Interviewer: The target is the archaeal small ribosomal subunit protein eS17: MPHTRERPLSGVSWMGCVKPSYIKNFAKKLLSTYEGEFTTDFEMNKEKVSAYTNVRNKAIRNRIAGYITRILEQRATLGAGVESNV

The starting nanobody, numbered sequentially along its chain, is: EVQLVESGGGLVQPGGSLRLSCAASGFTVSKYTHSWVRQAPGKGLEWIGRITDSGNTKYNPSLKSLVTISRDNSKNTLYLQMNSLRAEDTATYYCARVFILDIYSFEPTMDYWGQGTTVTVSS

Predicted starting complex, target first:
Amino acid sequence: MPHTRERPLSGVSWMGCVKPSYIKNFAKKLLSTYEGEFTTDFEMNKEKVSAYTNVRNKAIRNRIAGYITRILEQRATLGAGVESNV
Amino acid sequence: EVQLVESGGGLVQPGGSLRLSCAASGFTVSKYTHSWVRQAPGKGLEWIGRITDSGNTKYNPSLKSLVTISRDNSKNTLYLQMNSLRAEDTATYYCARVFILDIYSFEPTMDYWGQGTTVTVSS
Repeated sequence: MPHTRERPLSGVSWMGCVKPSYIKNFAKKLLSTYEGEFTTDFEMNKEKVSAYTNVRNKAIRNRIAGYITRILEQRATLGAGVESNV
Repeated sequence: EVQLVESGGGLVQPGGSLRLSCAASGFTVSKYTHSWVRQAPGKGLEWIGRITDSGNTKYNPSLKSLVTISRDNSKNTLYLQMNSLRAEDTATYYCARVFILDIYSFEPTMDYWGQGTTVTVSS
């Protein structure tokens, strides 16, 4: 039987400058982890980020949701084949 | 009290099929993502796949053709269908509730695990 310690949900907030690549990389991880759960609706994607992550900072949440929305809009707009980048 | 209880394991012959169940209590399964994970004797944990709150599935590419994850919301139960079983599929199989993806570690956390059900594939 595997034993996995439950990690308490951290109410962690972090301050200061967050590099765009960090936010972009997390958004890509989130999108791949929950493939099929995000849409082109930014407001809905904000709610999904809150539900699926421990992100508590509103600005960071919005940036994550924005990257996801943009990726999916780009996929929908270009539509004809495999889309690998935003 | 949140609980996940796996069942349906046992001895099966090679080439056989088996459906495992994961009965949930204390919460509604359709509100969470769940993963199936297995651990062969002497090996680490191997991720099998997951089903999201909306019902979308994703599978380990090496197992994708052999497994199907499903959910029955009226029974608050998750299922793992396994086909064409081989000796290498002998393992303890667990279901786990996914809680969140952690921004600091980039890893999902699983807050509740079942006790596991053992599948032995042997002639």

Designer: Every structure, gain, loss and neutral result here is computed rather than measured.

Interviewer: What does I103Q do in the binder's CDR3?

Designer: It gives a large predicted loss. Ile103 rests against the target's Tyr22, Phe26 and Val55, while its backbone hydrogen-bonds to Tyr22 and Asn54. The mutant cannot be placed reliably on the target, plausibly because a polar amide suits this hydrophobic patch poorly. Isoleucine stays.

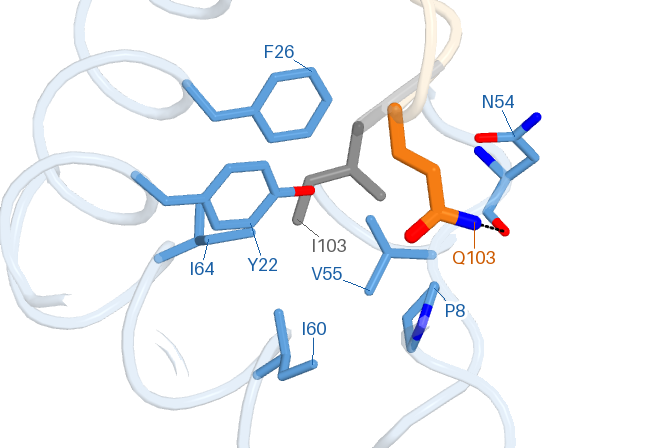
I103Q beside target Tyr22, Phe26 and Val55, with the old side chain gray, the new one orange and target residues blue. Dashes in these pictures mark polar contacts in a single prediction; the discussion ignores those that don't recur across predictions.

Interviewer: How about R50K in CDR2?

Designer: That is predicted to be very harmful, so it is dropped. Arg50 hydrogen-bonds to the backbone of target Thr33, and with lysine no dependable arrangement emerges. Both are positively charged, which suggests that arginine's reach or its broad hydrogen-bonding group matters.

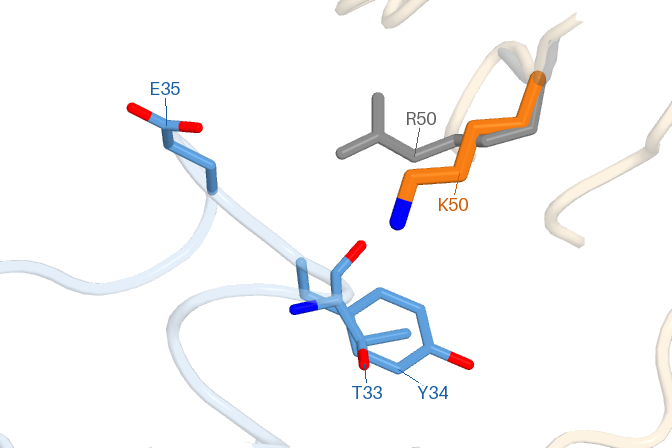
R50K laid onto the earlier design's pose, near target Thr33, Tyr34 and Glu35.

Interviewer: And F99D in CDR3?

Designer: The predicted gain is large, making this the best design so far. A small acid replaces an aromatic ring, but neither touches the target consistently, so the contacts do not explain the result.

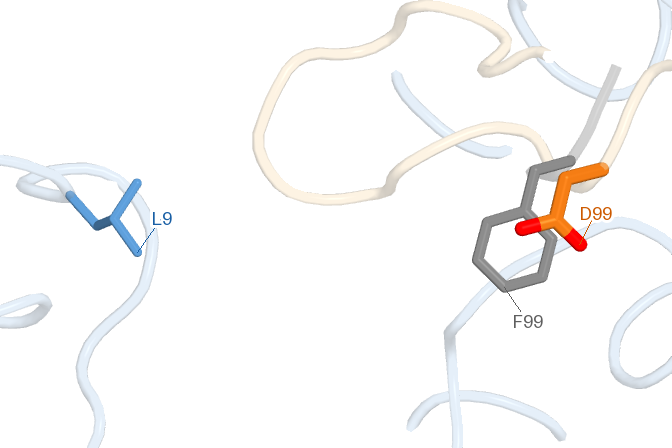
F99D with target Leu9.

Interviewer: With Asp99 carried forward, what does I100P do next door?

Designer: It brings a large predicted loss and is discarded. Ile100 lies along target Tyr52, Thr53 and Asn54, whereas the mutant has no trustworthy placement. Proline may both remove that packing and bend the loop away from a useful shape.

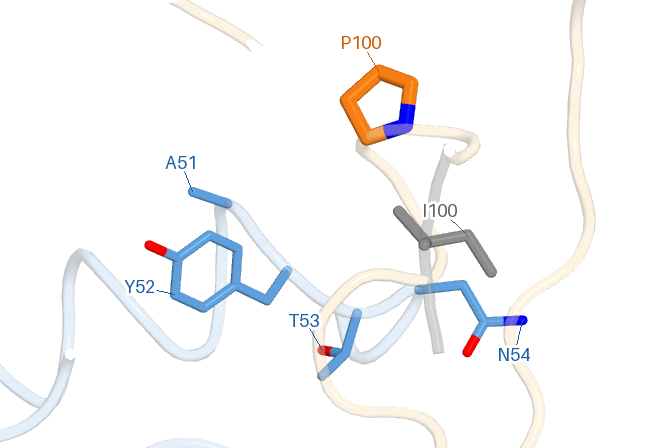
I100P laid onto the earlier design's pose, beside target Tyr52, Thr53 and Asn54.

Interviewer: What about Y104F, further along CDR3?

Designer: It is predicted to be harmless, with no advantage, so it is not adopted here. Tyr104 touches target Trp14, and phenylalanine keeps that contact while also reaching Leu9. The hydroxyl appears dispensable.

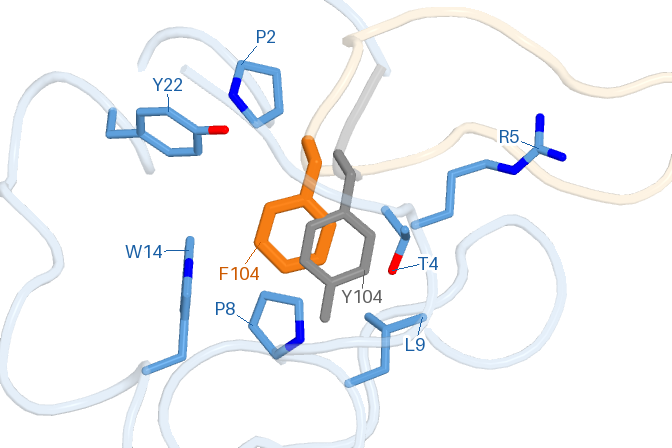
Y104F with target Leu9 and Trp14 among the surrounding residues.

Interviewer: How does I103L fare?

Designer: The result is a predicted loss, and isoleucine remains. Leucine preserves the backbone hydrogen bonds and the packing against target Tyr22, Phe26 and Val55, and even adds Met15. The contacts offer no clear cause, though isoleucine's branch near the backbone may fit better.

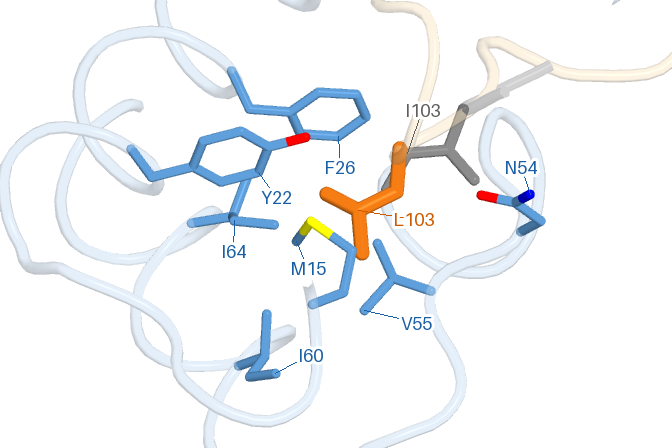
I103L near target Met15, Tyr22, Phe26 and Val55.

Interviewer: What happens when T33L in CDR1 is combined with Y104F?

Designer: Together they give a predicted gain, and both enter the best design so far. The binder's Thr33 touches target Tyr34, while Leu33 covers both Tyr34 and the target's own Thr33. Phe104 leaves target Trp14 and only grazes Tyr22 and Asn54. In CDR2, Arg50 replaces Lys58 in bonding to the backbone of target Ser32, Thr52 and Asp53 gain packing, and Asn56 loses its bond to target Glu37. Since Y104F alone is neutral, leucine's larger nonpolar surface is the likelier source of the gain.

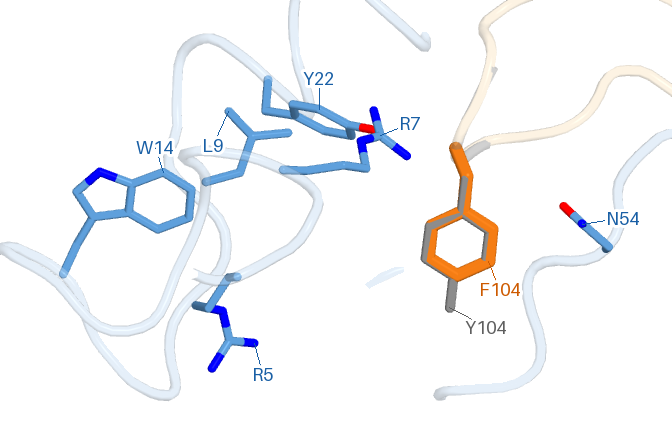
The Y104F substitution with target Trp14, Tyr22 and Asn54.

Interviewer: From that design, what does L33W do?

Designer: It is predicted to be very harmful, so leucine stays. Tryptophan still meets target Thr33 and Tyr34, but the binder's Arg50 loses its bonds to the target backbone, and its Thr52 comes off Tyr34. The bulky ring may push CDR2 out of position.

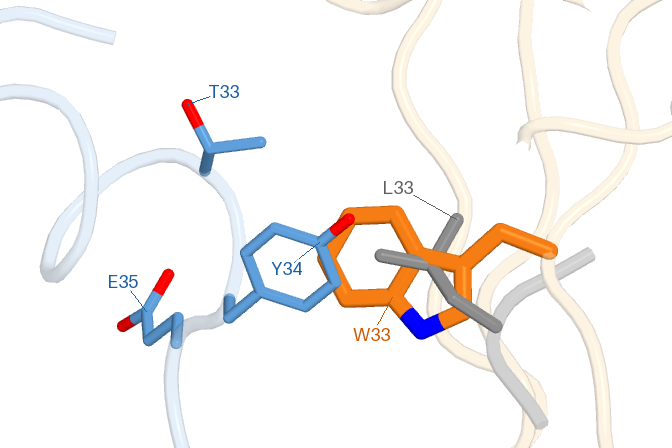
L33W beside target Thr33, Tyr34 and Glu35.

Interviewer: And L33E together with S54Y in CDR2?

Designer: The pair gives a large predicted loss, and neither is kept. Leu33 packs against target Thr33 and Tyr34, and Ser54 hydrogen-bonds to target Glu37, but the mutant cannot be positioned with confidence. A new charge near an acidic loop could be responsible, as could a ring crowding that loop. Their effects cannot be separated.

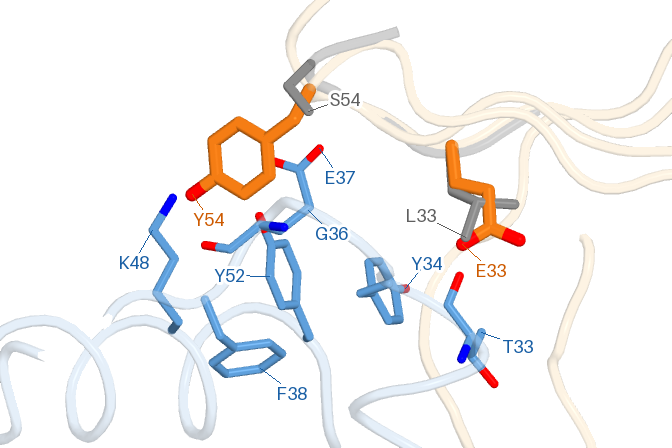
L33E and S54Y laid onto the earlier design's pose, near target Thr33, Tyr34 and Glu37.

Interviewer: What about S54T by itself?

Designer: Threonine is predicted to be harmful, and serine remains. Both bond to target Glu37 through backbone and side chain, so the contacts leave the loss unexplained. Perhaps the extra methyl group is awkward here.

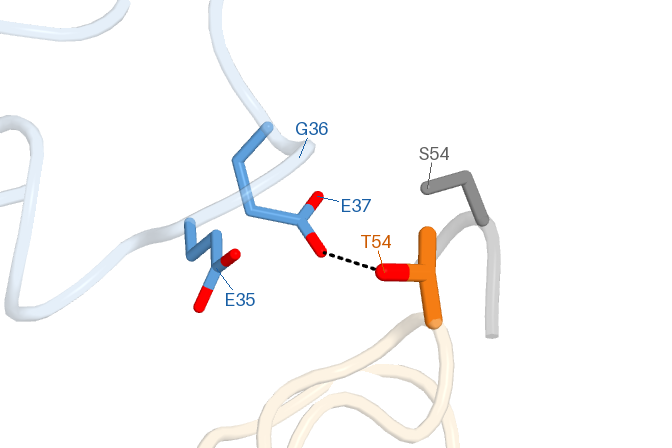
S54T beside target Glu35, Gly36 and Glu37.

Interviewer: Back in CDR3, how does L101M do?

Designer: A large predicted loss rules it out. Leu101 nestles against target Phe26, Lys29 and Leu30, with a backbone hydrogen bond to Tyr52. Methionine keeps these and adds target Thr33 and Asn54, but the binder's Leu33, Thr52 and Asp53 each lose some packing. The longer, more flexible chain may shift how the neighboring loops sit.

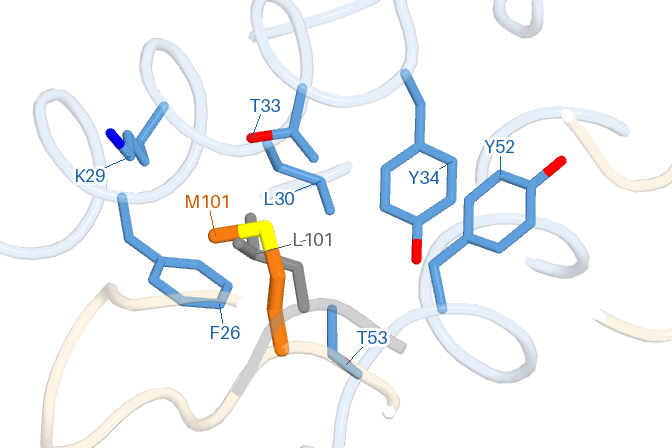
L101M among target Phe26, Lys29, Leu30 and Thr33.

Interviewer: What does F106W do in the same loop?

Designer: It is predicted to be very harmful and is set aside. Phe106 lies against target Tyr22, Asn25, Phe26 and Lys29. Tryptophan gains a hydrogen bond to Tyr22 but loses Lys29, and the binder's Ile103 stops packing against Tyr22. The new bond apparently cannot compensate for a poorer fit along the helix.

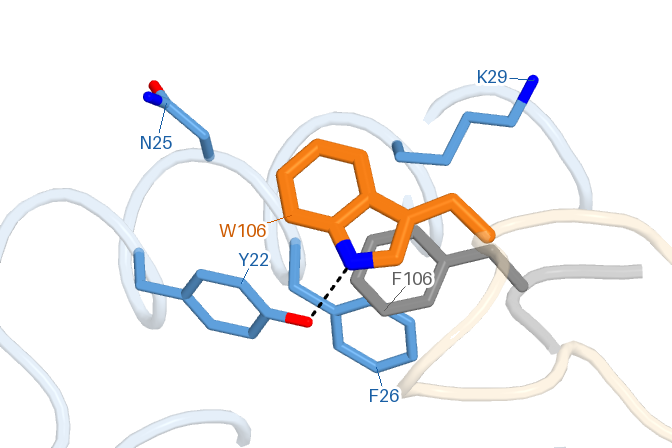
F106W against target Tyr22, Asn25, Phe26 and Lys29.

Interviewer: And L101W?

Designer: The predicted loss is large, so Leu101 stays. No reliable complex emerges for this mutant. The space leucine occupies between target Phe26, Lys29 and Leu30 is probably too tight for a fused double ring.

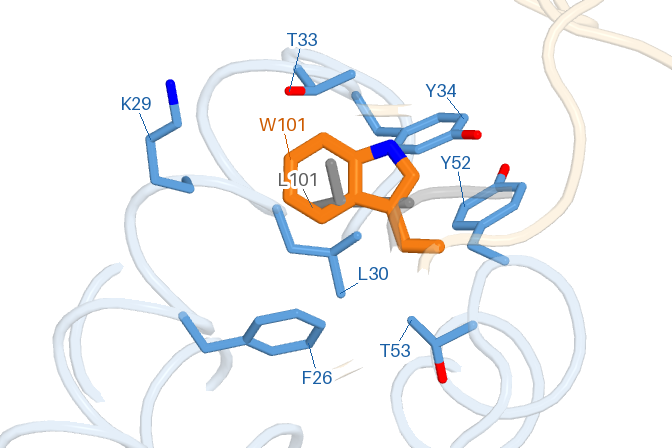
L101W with target Phe26, Lys29, Leu30 and Tyr52.

Interviewer: How does L33H fare in CDR1?

Designer: Histidine gives a predicted loss and is not retained. It keeps target Tyr34 but trades target Thr33 for Tyr52. The binder's Asn56 regains a bond to Glu37, yet Arg50 loses its bond to target Ser32, and Thr52 and Asp53 lose packing. Leucine seems to support the adjacent CDR2 better than this polar ring does.

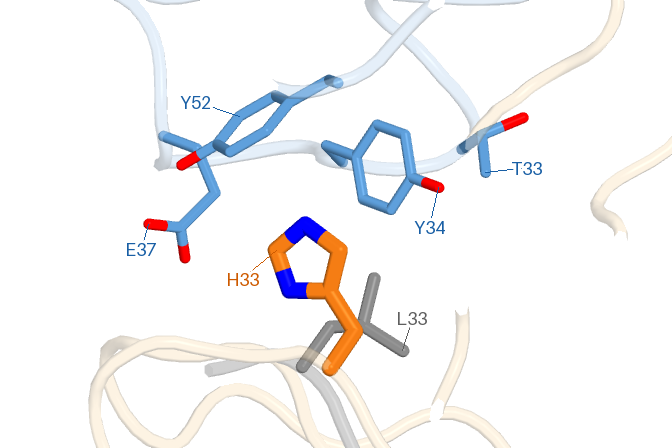
L33H near target Thr33, Tyr34 and Tyr52.

Interviewer: What does I100P do in the current background?

Designer: Once again it is predicted to be very harmful, and Ile100 remains. Isoleucine's fit along target Tyr52 to Asn54 gives way to an uncertain placement, so the substitutions at binder positions 33 and 104 do not make proline tolerable.

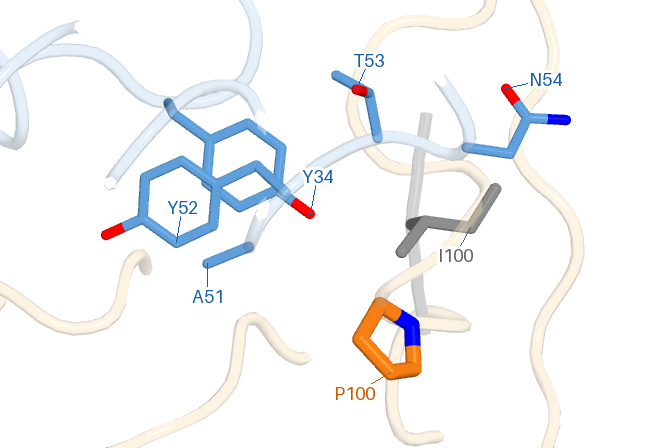
I100P laid onto the earlier design's pose, with target Tyr34, Tyr52, Thr53 and Asn54.

Interviewer: What about D53P in CDR2 together with L101F?

Designer: That combination is a predicted loss, and neither carries forward. Pro53 still touches target Glu37 but lacks aspartate's hydrogen bond to target Tyr52. Phe101 keeps leucine's contacts and extends to target Thr33 and Tyr34. Proline's rigidity, the ring's bulk or both could be the cause.

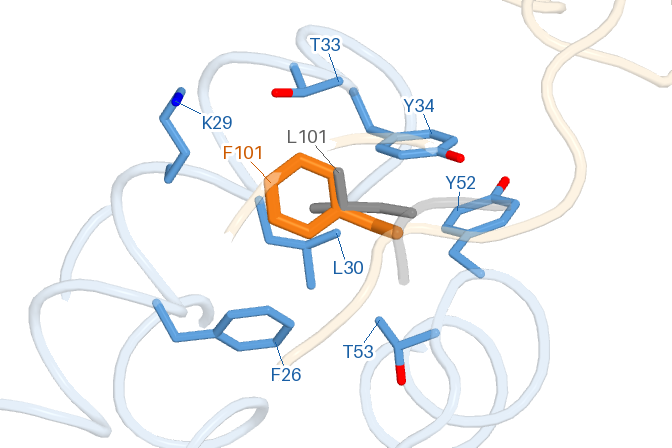
The L101F substitution among target Phe26, Lys29, Leu30, Thr33 and Tyr34.

Interviewer: And D53L alone?

Designer: It is predicted to be helpful and becomes the best design so far. Asp53 hydrogen-bonds to target Tyr52 but holds a negative charge close to Glu37. Leucine packs against Tyr34, Glu37 and Tyr52, and its backbone bonds to Glu37. Relieving the repulsion while covering aromatic surface probably outweighs the lost bond.

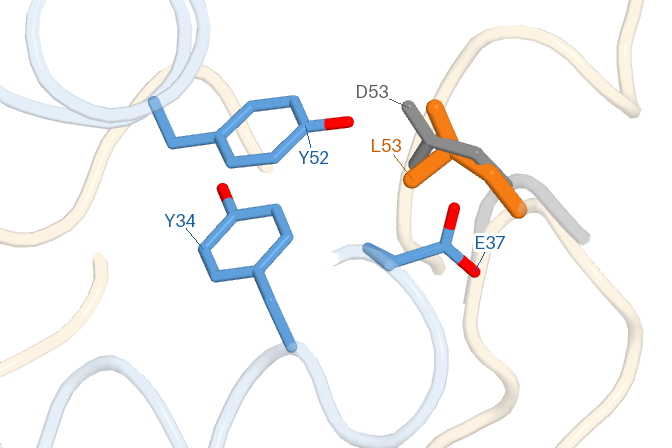
D53L beside target Tyr34, Glu37 and Tyr52.

Interviewer: With Leu53 in place, what does R50L do?

Designer: There is a predicted loss, so arginine stays. Here Arg50 bonds to the backbone of target Ser32 and Thr33 and forms a salt bridge with Glu35. Leucine makes no lasting contact, and the binder's Thr52 shifts from Tyr34 and Glu37 to Glu35. The long polar side chain may help keep CDR2 aligned.

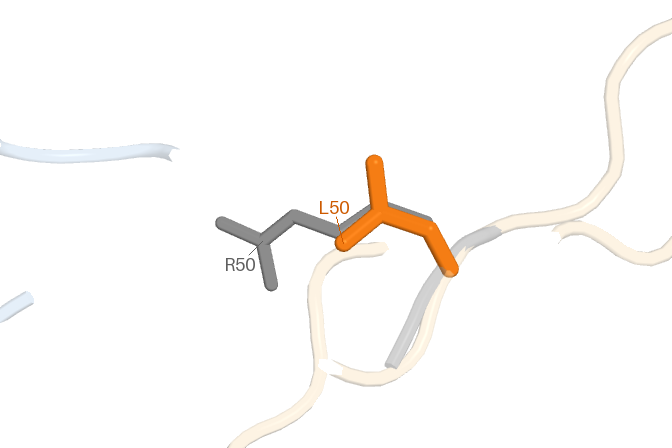
R50L with the old binder laid onto the new pose and no target residue close enough to be drawn.

Interviewer: How about I100M?

Designer: The predicted effect is neutral, and isoleucine is retained. Methionine keeps target Thr53 and Asn54 but loses Tyr52, while the binder's Phe104 picks up target Leu9. This position seems to accept another hydrophobic residue if it leaves the backbone unconstrained.

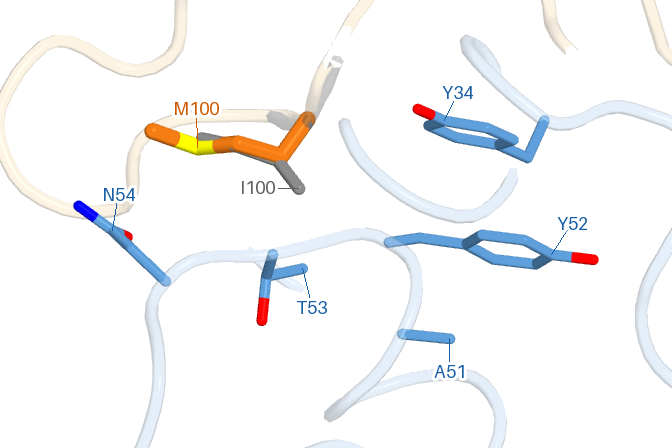
I100M beside target Tyr52, Thr53 and Asn54.

Interviewer: Which design is best overall?

Designer: The one carrying T33L, D53L, F99D and Y104F. It shows a large predicted gain over the start, and its interface is modelled with confidence. Its sequence is: EVQLVESGGGLVQPGGSLRLSCAASGFTVSKYLHSWVRQAPGKGLEWIGRITLSGNTKYNPSLKSLVTISRDNSKNTLYLQMNSLRAEDTATYYCARVDILDIFSFEPTMDYWGQGTTVTVSS

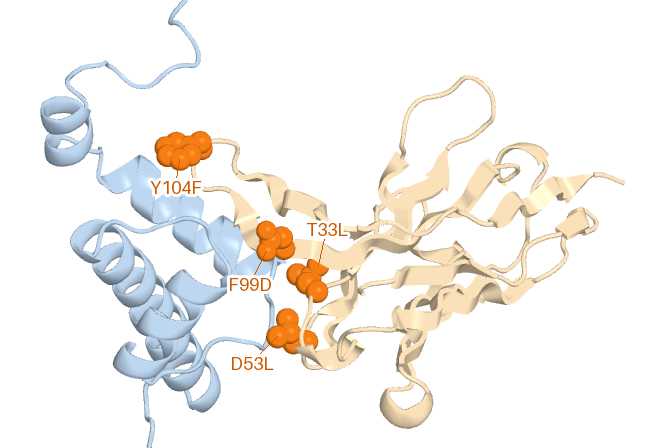
The whole final complex, with the target pale blue, the binder pale orange and the side chains that differ from the start as orange spheres.

Interviewer: So what does this target want from a binder?

Designer: The predictions favor closely fitted hydrophobic side chains in CDR3, with Leu101, Ile103 and Phe106 against the target helix running through Tyr22, Phe26 and Lys29. Backbone hydrogen bonds from Leu101 and Ile103 tie the loop to target Tyr52, Tyr22 and Asn54. There is more freedom at binder position 100, which takes isoleucine or methionine, and at 104, which takes tyrosine or phenylalanine. Aspartate is favored over phenylalanine at 99, for reasons the contacts do not reveal.

Around target Tyr34, the predictions favor leucine at binder positions 33 and 53. The polar edge of that patch calls for Arg50 to reach the target backbone and Glu35, and for the small hydroxyl side chains of Thr52 and Ser54 to meet Glu37.

They disfavor tryptophan at binder positions 33, 101 and 106, proline at 100, glutamine at 103, an acid at 53, and lysine or leucine in place of Arg50. Even conservative substitutions such as I103L and S54T carry a predicted cost, and an added contact is a poor trade when neighboring residues lose their packing.